The target was a CMP/dCMP-type deaminase domain-containing protein.

Target sequence: MNKNGEISCQVYYKAREKALNNGRVYHLAAILRRKGRVIRVGINTHKTHPRFTRTYPDGSIASHMHAEMSVLRFAQPGDTLEVMRFKKCDHTYAMAKPCEHCMRFIREFGISHVRYTNYNGEWEALQP

Starting minibinder sequence: NPMTEAEFRTYIRRTAARLLRMMENGASRAALRELASQLNDEEFDAVMRVALILDARDERRRRQ

Co-folded model of the target and the binder:
């Protein structure tokens, strides 16, 4: 399948729009799928409850790491996860590999397959 | 009536710690989903942020 075709699909176009307009330095989106069907789209800067923006001072780093974590609320065993990041300047893909701590949670919630955009703007697979 | 800020922080911290204990103790995925279902989007995000911080702290302690 052509990777360029994937970015033109409605769900990826919507994910890009949401991520680029998240008001943060990093523009991440995640798609949770079940048997190919989109269950949830998440972004790394869903506005947190105002009380927590003052409580968690390391939020800048943690906030851009939460796109893939935010969709785990809806995860079921066997679901798949796609994580992507976008450059603000030209809207192209950037590196979005989940960190090892995020991968621990991804595995525990039963995600069976992860794809992420890499440094070359291409999709790369990762087994949890 | 909503909780105070202090009550909310305590609730989030306790929930994050509970999540990590469940993971360490091999809790079923159904149990994890049940815990997640008790949280709205904002609460879940806060819990996961705190859980990531706590997990990173615990990782440093486990290193030799």

All structures and binding effects described here were predicted by computation, and none was measured experimentally.

## Mutant 1

The first mutant was Glu42→Thr + Ala51→Met, both in the binder's third helix. Glu42 had no stable partner, while Ala51 rested against target Phe105. The pair was predicted to make binding far weaker, and the starting design remained the current lead. No reliable bound arrangement emerged. Methionine may have been too large for the space beside Phe105, although the threonine could also have been responsible.

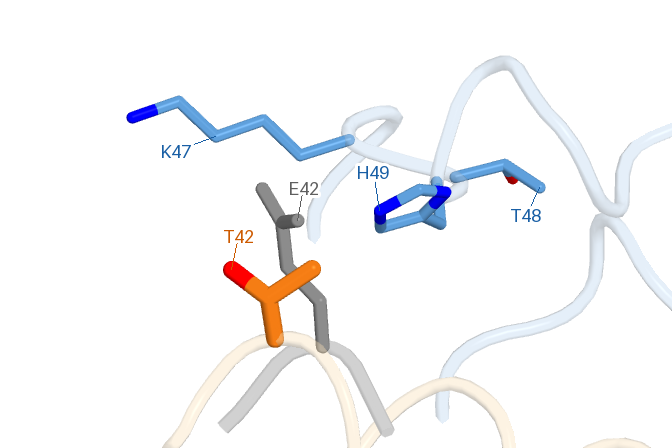
Glu42→Thr near target Lys47, Thr48 and His49, with the old side chain in gray, the new one in orange and target residues in blue. Only one of the repeated predictions is pictured each time, with dashes for its possible hydrogen bonds; the discussion ignores those that don't recur across predictions.

## Mutant 2

Asp45→Asn neutralized a third-helix residue that had hydrogen-bonded to target His66. In the model, the target associated more readily with this mutant, which became the current lead. Asn45 lay against target Ser70 instead. The hydrogen bond was evidently dispensable, and a neutral amide may have been easier to bury than a carboxylate.

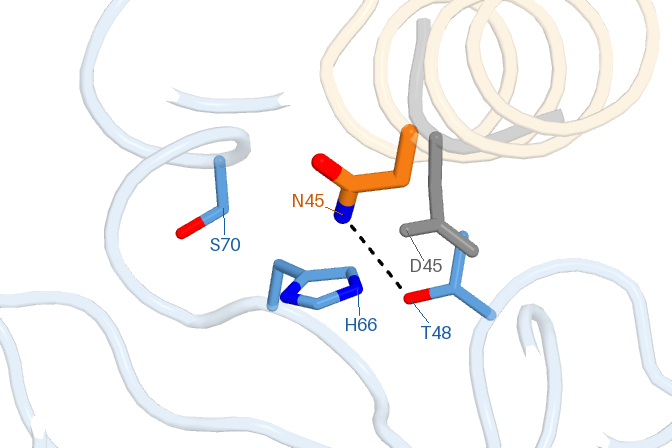
Asp45→Asn with target Thr48, His66 and Ser70.

## Mutant 3

Glu24→Asn + Ala56→Arg changed a first-helix residue with no lasting contact and a third-helix residue touching target His101. Computationally, the mutant bound more favorably than the current lead and replaced it. Asn24 hydrogen-bonded to target Arg104, while Arg56 kept the His101 contact and hydrogen-bonded to target His66. Either new bond may have helped to outweigh contacts lost elsewhere along the first helix.

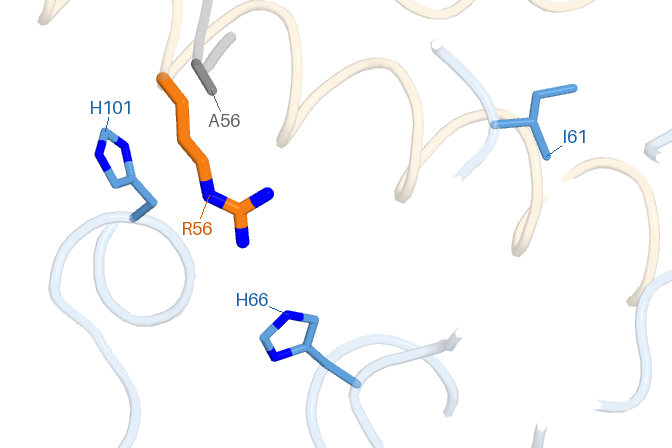
Ala56→Arg with target Ile61, His66 and His101.

## Mutant 4

Next came Asp55→Asn + Arg56→Met. Asp55 had formed a hydrogen bond with target His101 and a salt bridge with Arg104; Arg56 had contacted target His66 and His101. With both mutations present, the binder's hold was predicted to tighten, and this mutant became the current lead. Asn55 hydrogen-bonded to both His101 and Arg104 and leaned on target Phe105, while Met56 retained only His101. Elsewhere, binder Arg63 gained a salt bridge with target Glu100. An amide plausibly suited the edge of an aromatic patch by preserving polar bonds without burying charge, but its contribution was not isolated.

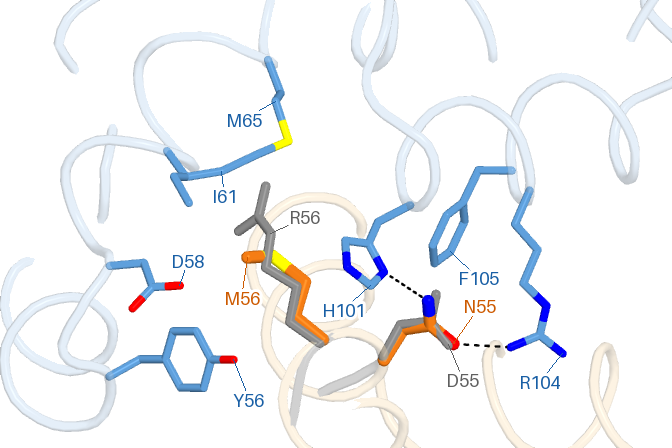
Asp55→Asn + Arg56→Met near target His101, Arg104 and Phe105, with the old binder superimposed on the new pose.

## Mutant 5

In Arg29→Ser + Met56→Arg, the first mutation shortened a second-helix residue that had touched target Pro77 and Gly110 and hydrogen-bonded to the Arg107 backbone. Met56 had lain against target His101. The mutant was predicted to match the current lead, which was kept. Ser29 touched target Phe109, and Arg56 maintained the His101 contact. Unless opposing effects cancelled, neither original side chain was essential.

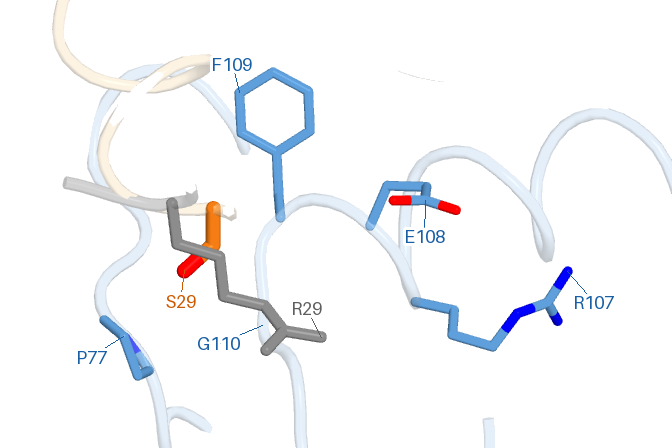
Arg29→Ser with target Pro77 and Arg107 through Gly110.

## Mutant 6

Asp41→Glu + Met56→Arg altered the third-helix residue bridging target Arg40 and Arg73, together with the residue against target His101. The mutations made no appreciable difference to predicted binding and were not adopted. Glu41 kept the salt bridge to Arg40 but merely packed against Arg73, and Arg56 still met His101. Conserving the negative charge may have sufficed beside these arginines.

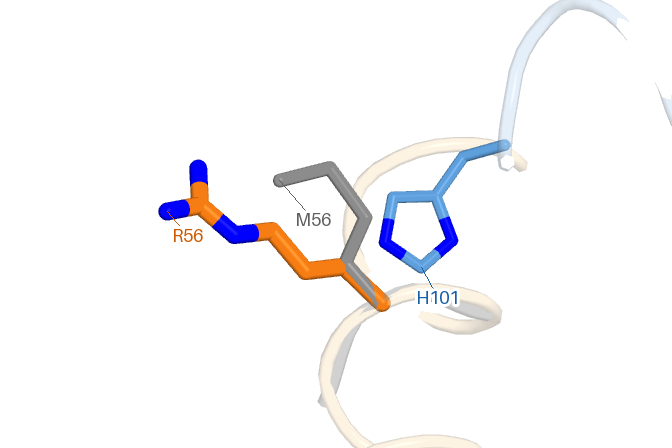
Met56→Arg beside target His101, with the old binder superimposed on the new pose.

## Mutant 7

Ile12→Val trimmed a first-helix residue that had touched target Phe52 in the starting design but had no consistent contact in the current lead. The modelled target associated about as readily with this mutant, so the lead stood. Val12 also lacked a partner, suggesting that the missing methyl group had contributed little.

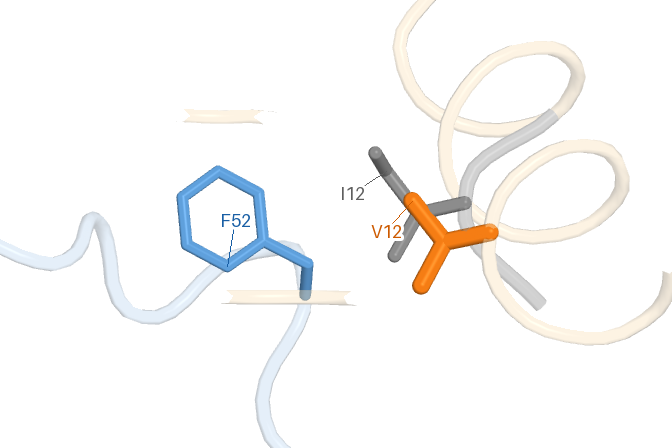
Ile12→Val near target Phe52.

## Mutant 8

Arg9→Glu + Met56→Arg reversed a first-helix charge with no stable partner and again replaced the methionine against target His101. Computationally, the mutant bound comparably to the current lead and was set aside. Glu9 touched target Phe52, while Arg56 added a salt bridge with target Asp58 to its His101 contact. Arginine had now been tolerated at position 56 in several settings, hinting that the gain in mutant 4 owed more to Asn55 than to methionine.

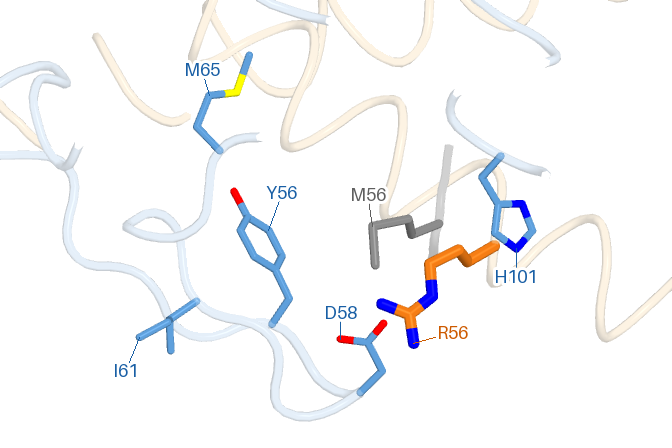
Met56→Arg with target Tyr56, Asp58, Ile61, Met65 and His101.

## Mutant 9

Leu20→Asp + Leu52→Tyr replaced two leucines. Leu20, in the first helix, had grazed target Arg104 and Phe105; Leu52, in the third, had nestled among target Met65, His101, Cys102 and Phe105. With these mutations, the binder's hold was expected to loosen, and the current lead was retained. Asp20 made no lasting contact. Tyr52 reached target Ile61, Met69 and Cys99 and kept His101 and Cys102, but lost Met65 and Phe105. The larger, hydroxyl-bearing ring may have fitted this mostly nonpolar pocket poorly, or the new charge at position 20 may have been unfavorable beside it.

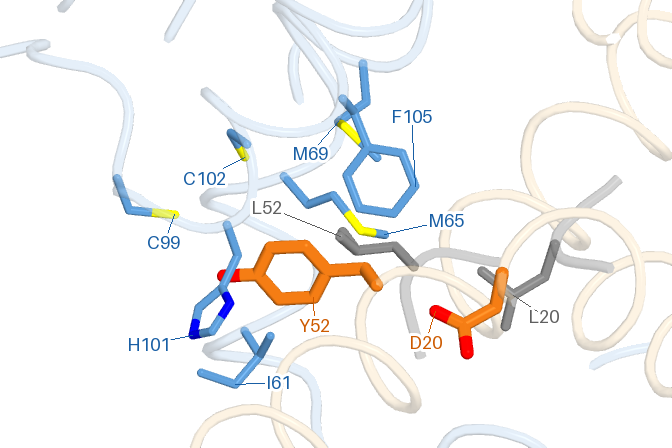
Leu52→Tyr + Leu20→Asp with target Met65, Met69, His101, Cys102 and Phe105.

## Mutant 10

Leu39→Phe + Asp41→Pro lay where the binder's loop entered its third helix. The backbone of Leu39 had hydrogen-bonded to target Arg73, and Asp41 had formed salt bridges with target Arg40 and Arg73. The current lead was predicted to remain by far the better binder. Phe39 preserved the backbone bond, but Pro41 only rested against target Arg73 and Phe74, and binder Phe44 lost target Leu72. Losing both salt bridges was a likely cause, although proline's rigidity or phenylalanine's bulk could also have distorted the junction.

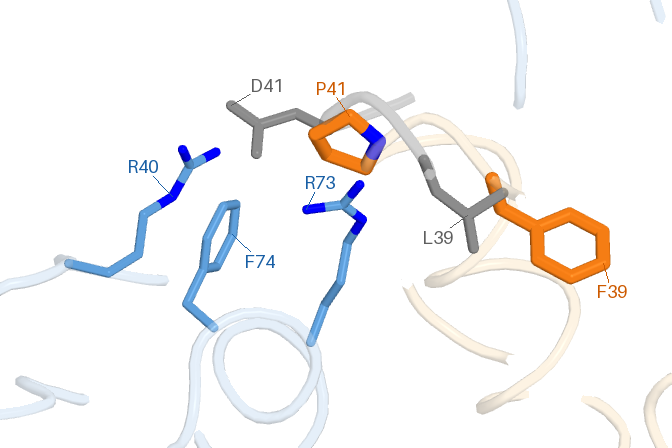
Asp41→Pro + Leu39→Phe with target Arg40, Arg73 and Phe74.

## Mutant 11

Asn40→Thr changed a loop residue that had only brushed target Arg73. Predicted binding was essentially no different, and the current lead was kept. Thr40 made the same marginal contact, so one small polar side chain apparently served as well as another.

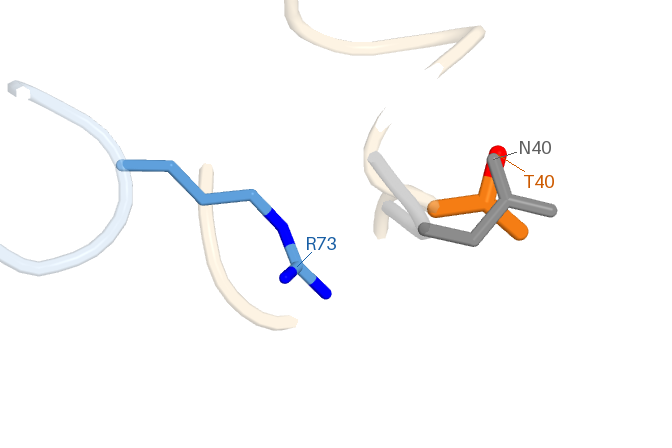
Asn40→Thr beside target Arg73.

## Mutant 12

In Ala36→Gln + Arg57→Gln, the second-helix alanine had lightly touched target Arg73 and Phe109, while the third-helix arginine had no steady partner. The target was predicted to associate about equally well with the mutant and the current lead, which stayed. Gln36 hydrogen-bonded to the target backbone at Leu72, Arg73 and Ala75 and packed against Arg73 and Phe109; Gln57 remained free. Binder Arg29 and Arg33 lost contacts, however, which may have offset the new bonds.

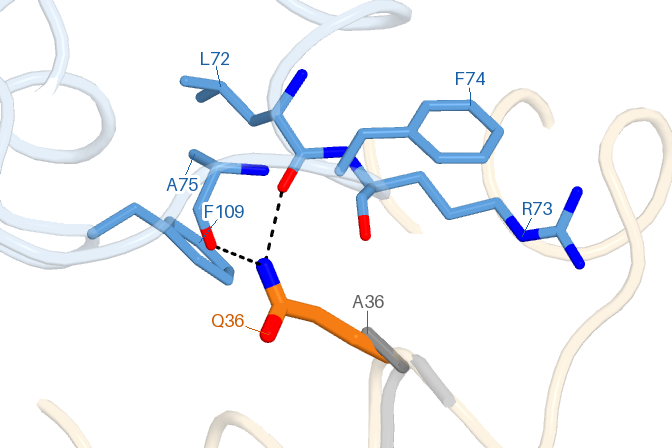
Ala36→Gln with target Leu72 through Ala75 and Phe109.

## Mutant 13

Leu39→Asn + Arg60→Leu changed the loop residue whose backbone bonded to target Arg73, and a third-helix residue with no regular contact. Computationally, the mutant bound less favorably than the current lead and was dropped. Asn39 kept the backbone bond and Leu60 found no partner, so the contacts did not explain the decline. Leu39 may have supported the loop's shape, since both mutants replacing it fared worse, though each carried a second mutation.

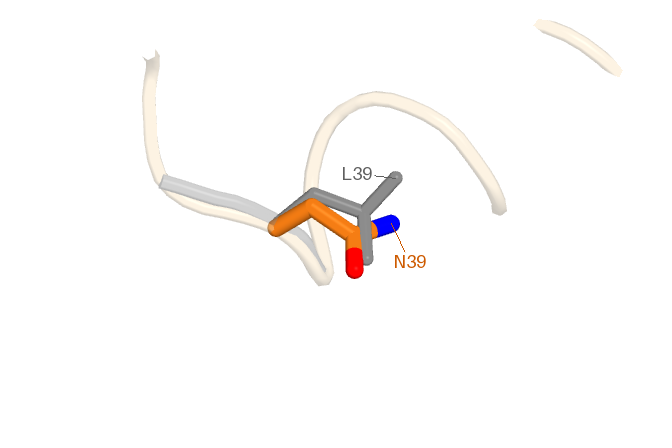
Leu39→Asn, with the old binder superimposed on the new pose and no target residue near enough to be drawn.

## Mutant 14

Arg29→Ile removed the arginine that had touched target Pro77 and Gly110 and bonded to the Arg107 backbone. The binder's grip was predicted to hold steady, leaving the current lead in place. Ile29 lost the hydrogen bond but lay against target Pro77, Phe109 and Gly110, where nonpolar packing perhaps compensated.

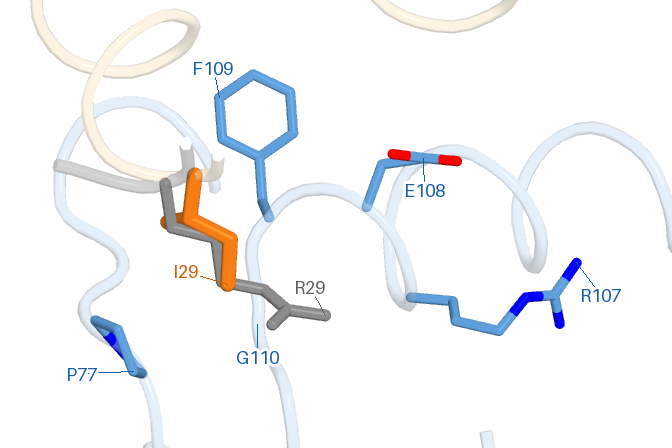
Arg29→Ile with target Pro77 and Arg107 through Gly110.

## Mutant 15

Arg9→Asp + Phe44→Trp combined a charge reversal at an unengaged position with enlargement of the third-helix ring lying against target Leu72, Arg73 and Phe109. The mutant was expected to equal the current lead and was not carried forward. Asp9 just reached target Pro57. Trp44 kept the ring's contacts, added target Ser70 and hydrogen-bonded to the Met69 backbone, while binder Met48 lost Phe109. The site seemed to accommodate a larger aromatic group without net benefit.

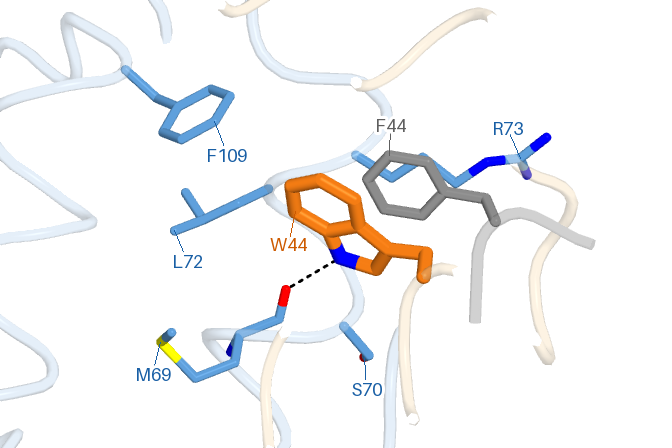
Phe44→Trp with target Met69, Ser70, Leu72, Arg73 and Phe109.

## Mutant 16

Arg9→Ile + Ile53→Leu changed the unpartnered arginine and a third-helix residue touching target Phe52. The pair left predicted binding about the same, and the current lead stood. Ile9 settled against target Arg51 and Phe52, while Leu53 shifted to target Tyr56. These aromatic residues appeared to accept alternative nonpolar contacts with little preference.

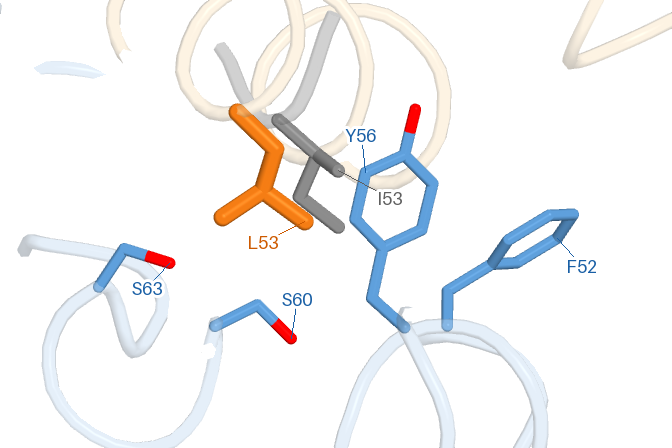
Ile53→Leu with target Phe52, Tyr56, Ser60 and Ser63.

## Mutant 17

Arg29→Gln neutralized the residue contacting target Pro77, Gly110 and the Arg107 backbone. The modelled target associated as readily with this mutant as with the current lead, which was retained. Gln29 kept Pro77 and Gly110 but lost the hydrogen bond, while binder Arg33 bonded to the target backbone at Leu72 and Arg73. Together with the serine and isoleucine results, this suggested that position 29 needed neither a charge nor that bond.

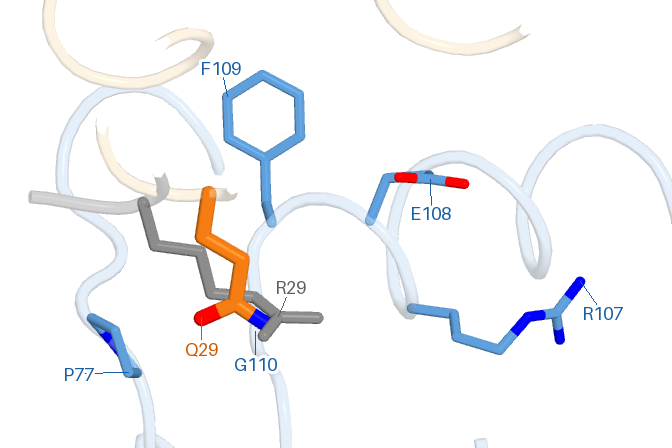
Arg29→Gln with target Pro77 and Arg107 through Gly110.

## Mutant 18

Arg49→Glu reversed the charge of a third-helix residue with no persistent contact in the current lead. Computationally, the mutant bound comparably and was not adopted. Glu49 touched target Met65 but formed no salt bridge, which may explain why the sign of the charge mattered little.

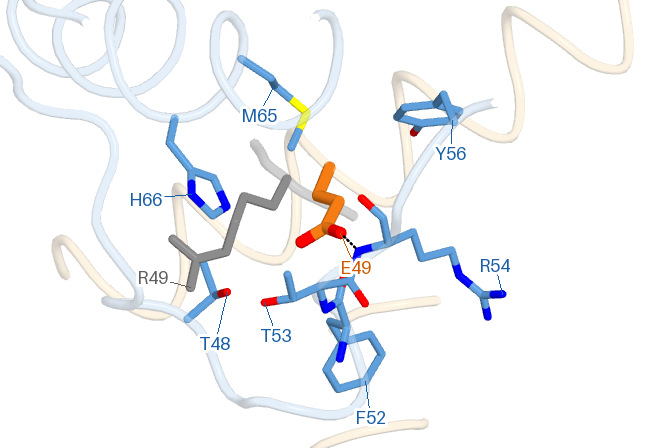
Arg49→Glu with target Phe52, Arg54, Tyr56, Met65 and His66.

## Mutant 19

Phe8→Ile + Val50→Gly reduced two side chains, in the first and third helices, that had no stable target contacts. The binder's hold was predicted to stay about the same, and the current lead was kept. Ile8 touched target Phe52, while Gly50 remained unengaged. Neither original side chain appeared important to the interface.

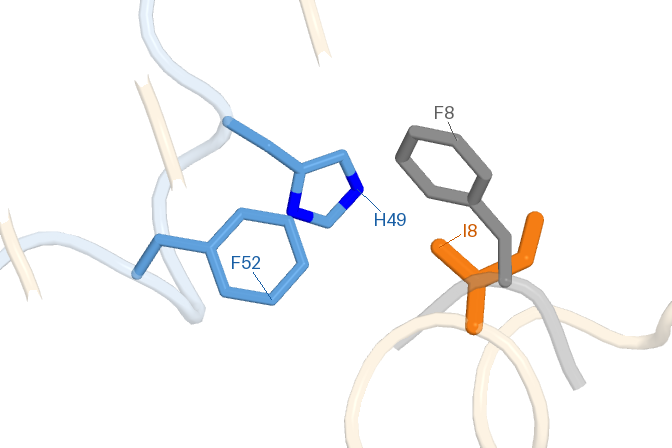
Phe8→Ile near target His49 and Phe52.

## The final design and the target's preferences

The best design overall was mutant 4, carrying Glu24→Asn + Asp45→Asn + Asp55→Asn + Ala56→Met relative to the start. Its interface was modelled with confidence, and it was predicted to bind far better than the starting design.

Final sequence: NPMTEAEFRTYIRRTAARLLRMMNNGASRAALRELASQLNDEEFNAVMRVALILNMRDERRRRQ

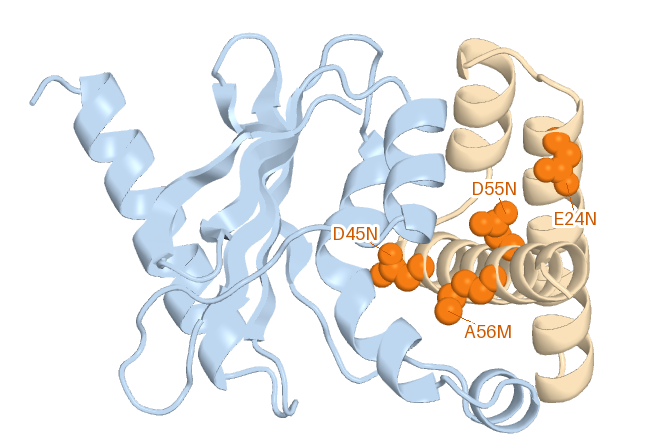
The final complex, with the target in pale blue, the binder in pale orange and side chains differing from the start as orange spheres.

The predictions favored a nonpolar core in which binder Phe44, Met48, Ala51 and Leu52 covered target Met65, Met69, Leu72, Cys102, Phe105 and Phe109, flanked by binder Met23 and Leu32. Position 44 accepted either of the aromatic rings examined. Around this core, the favored residues were asparagines at 24 and 55, bonding to target Arg104 and, for Asn55, His101; asparagine rather than aspartate at 45; and an acid at 41 facing target Arg40 and Arg73. Either methionine or arginine served at 56, against His101. Positions 9, 12, 29, 40 and 49 were tolerant, and extra contacts alone did not ensure better predicted binding.

The predictions argued against bulkier residues at 51 and 52, proline at 41 and replacement of Leu39. Each appeared only in double mutants, so the accompanying Thr42, Asp20 and Leu60 also remained suspect.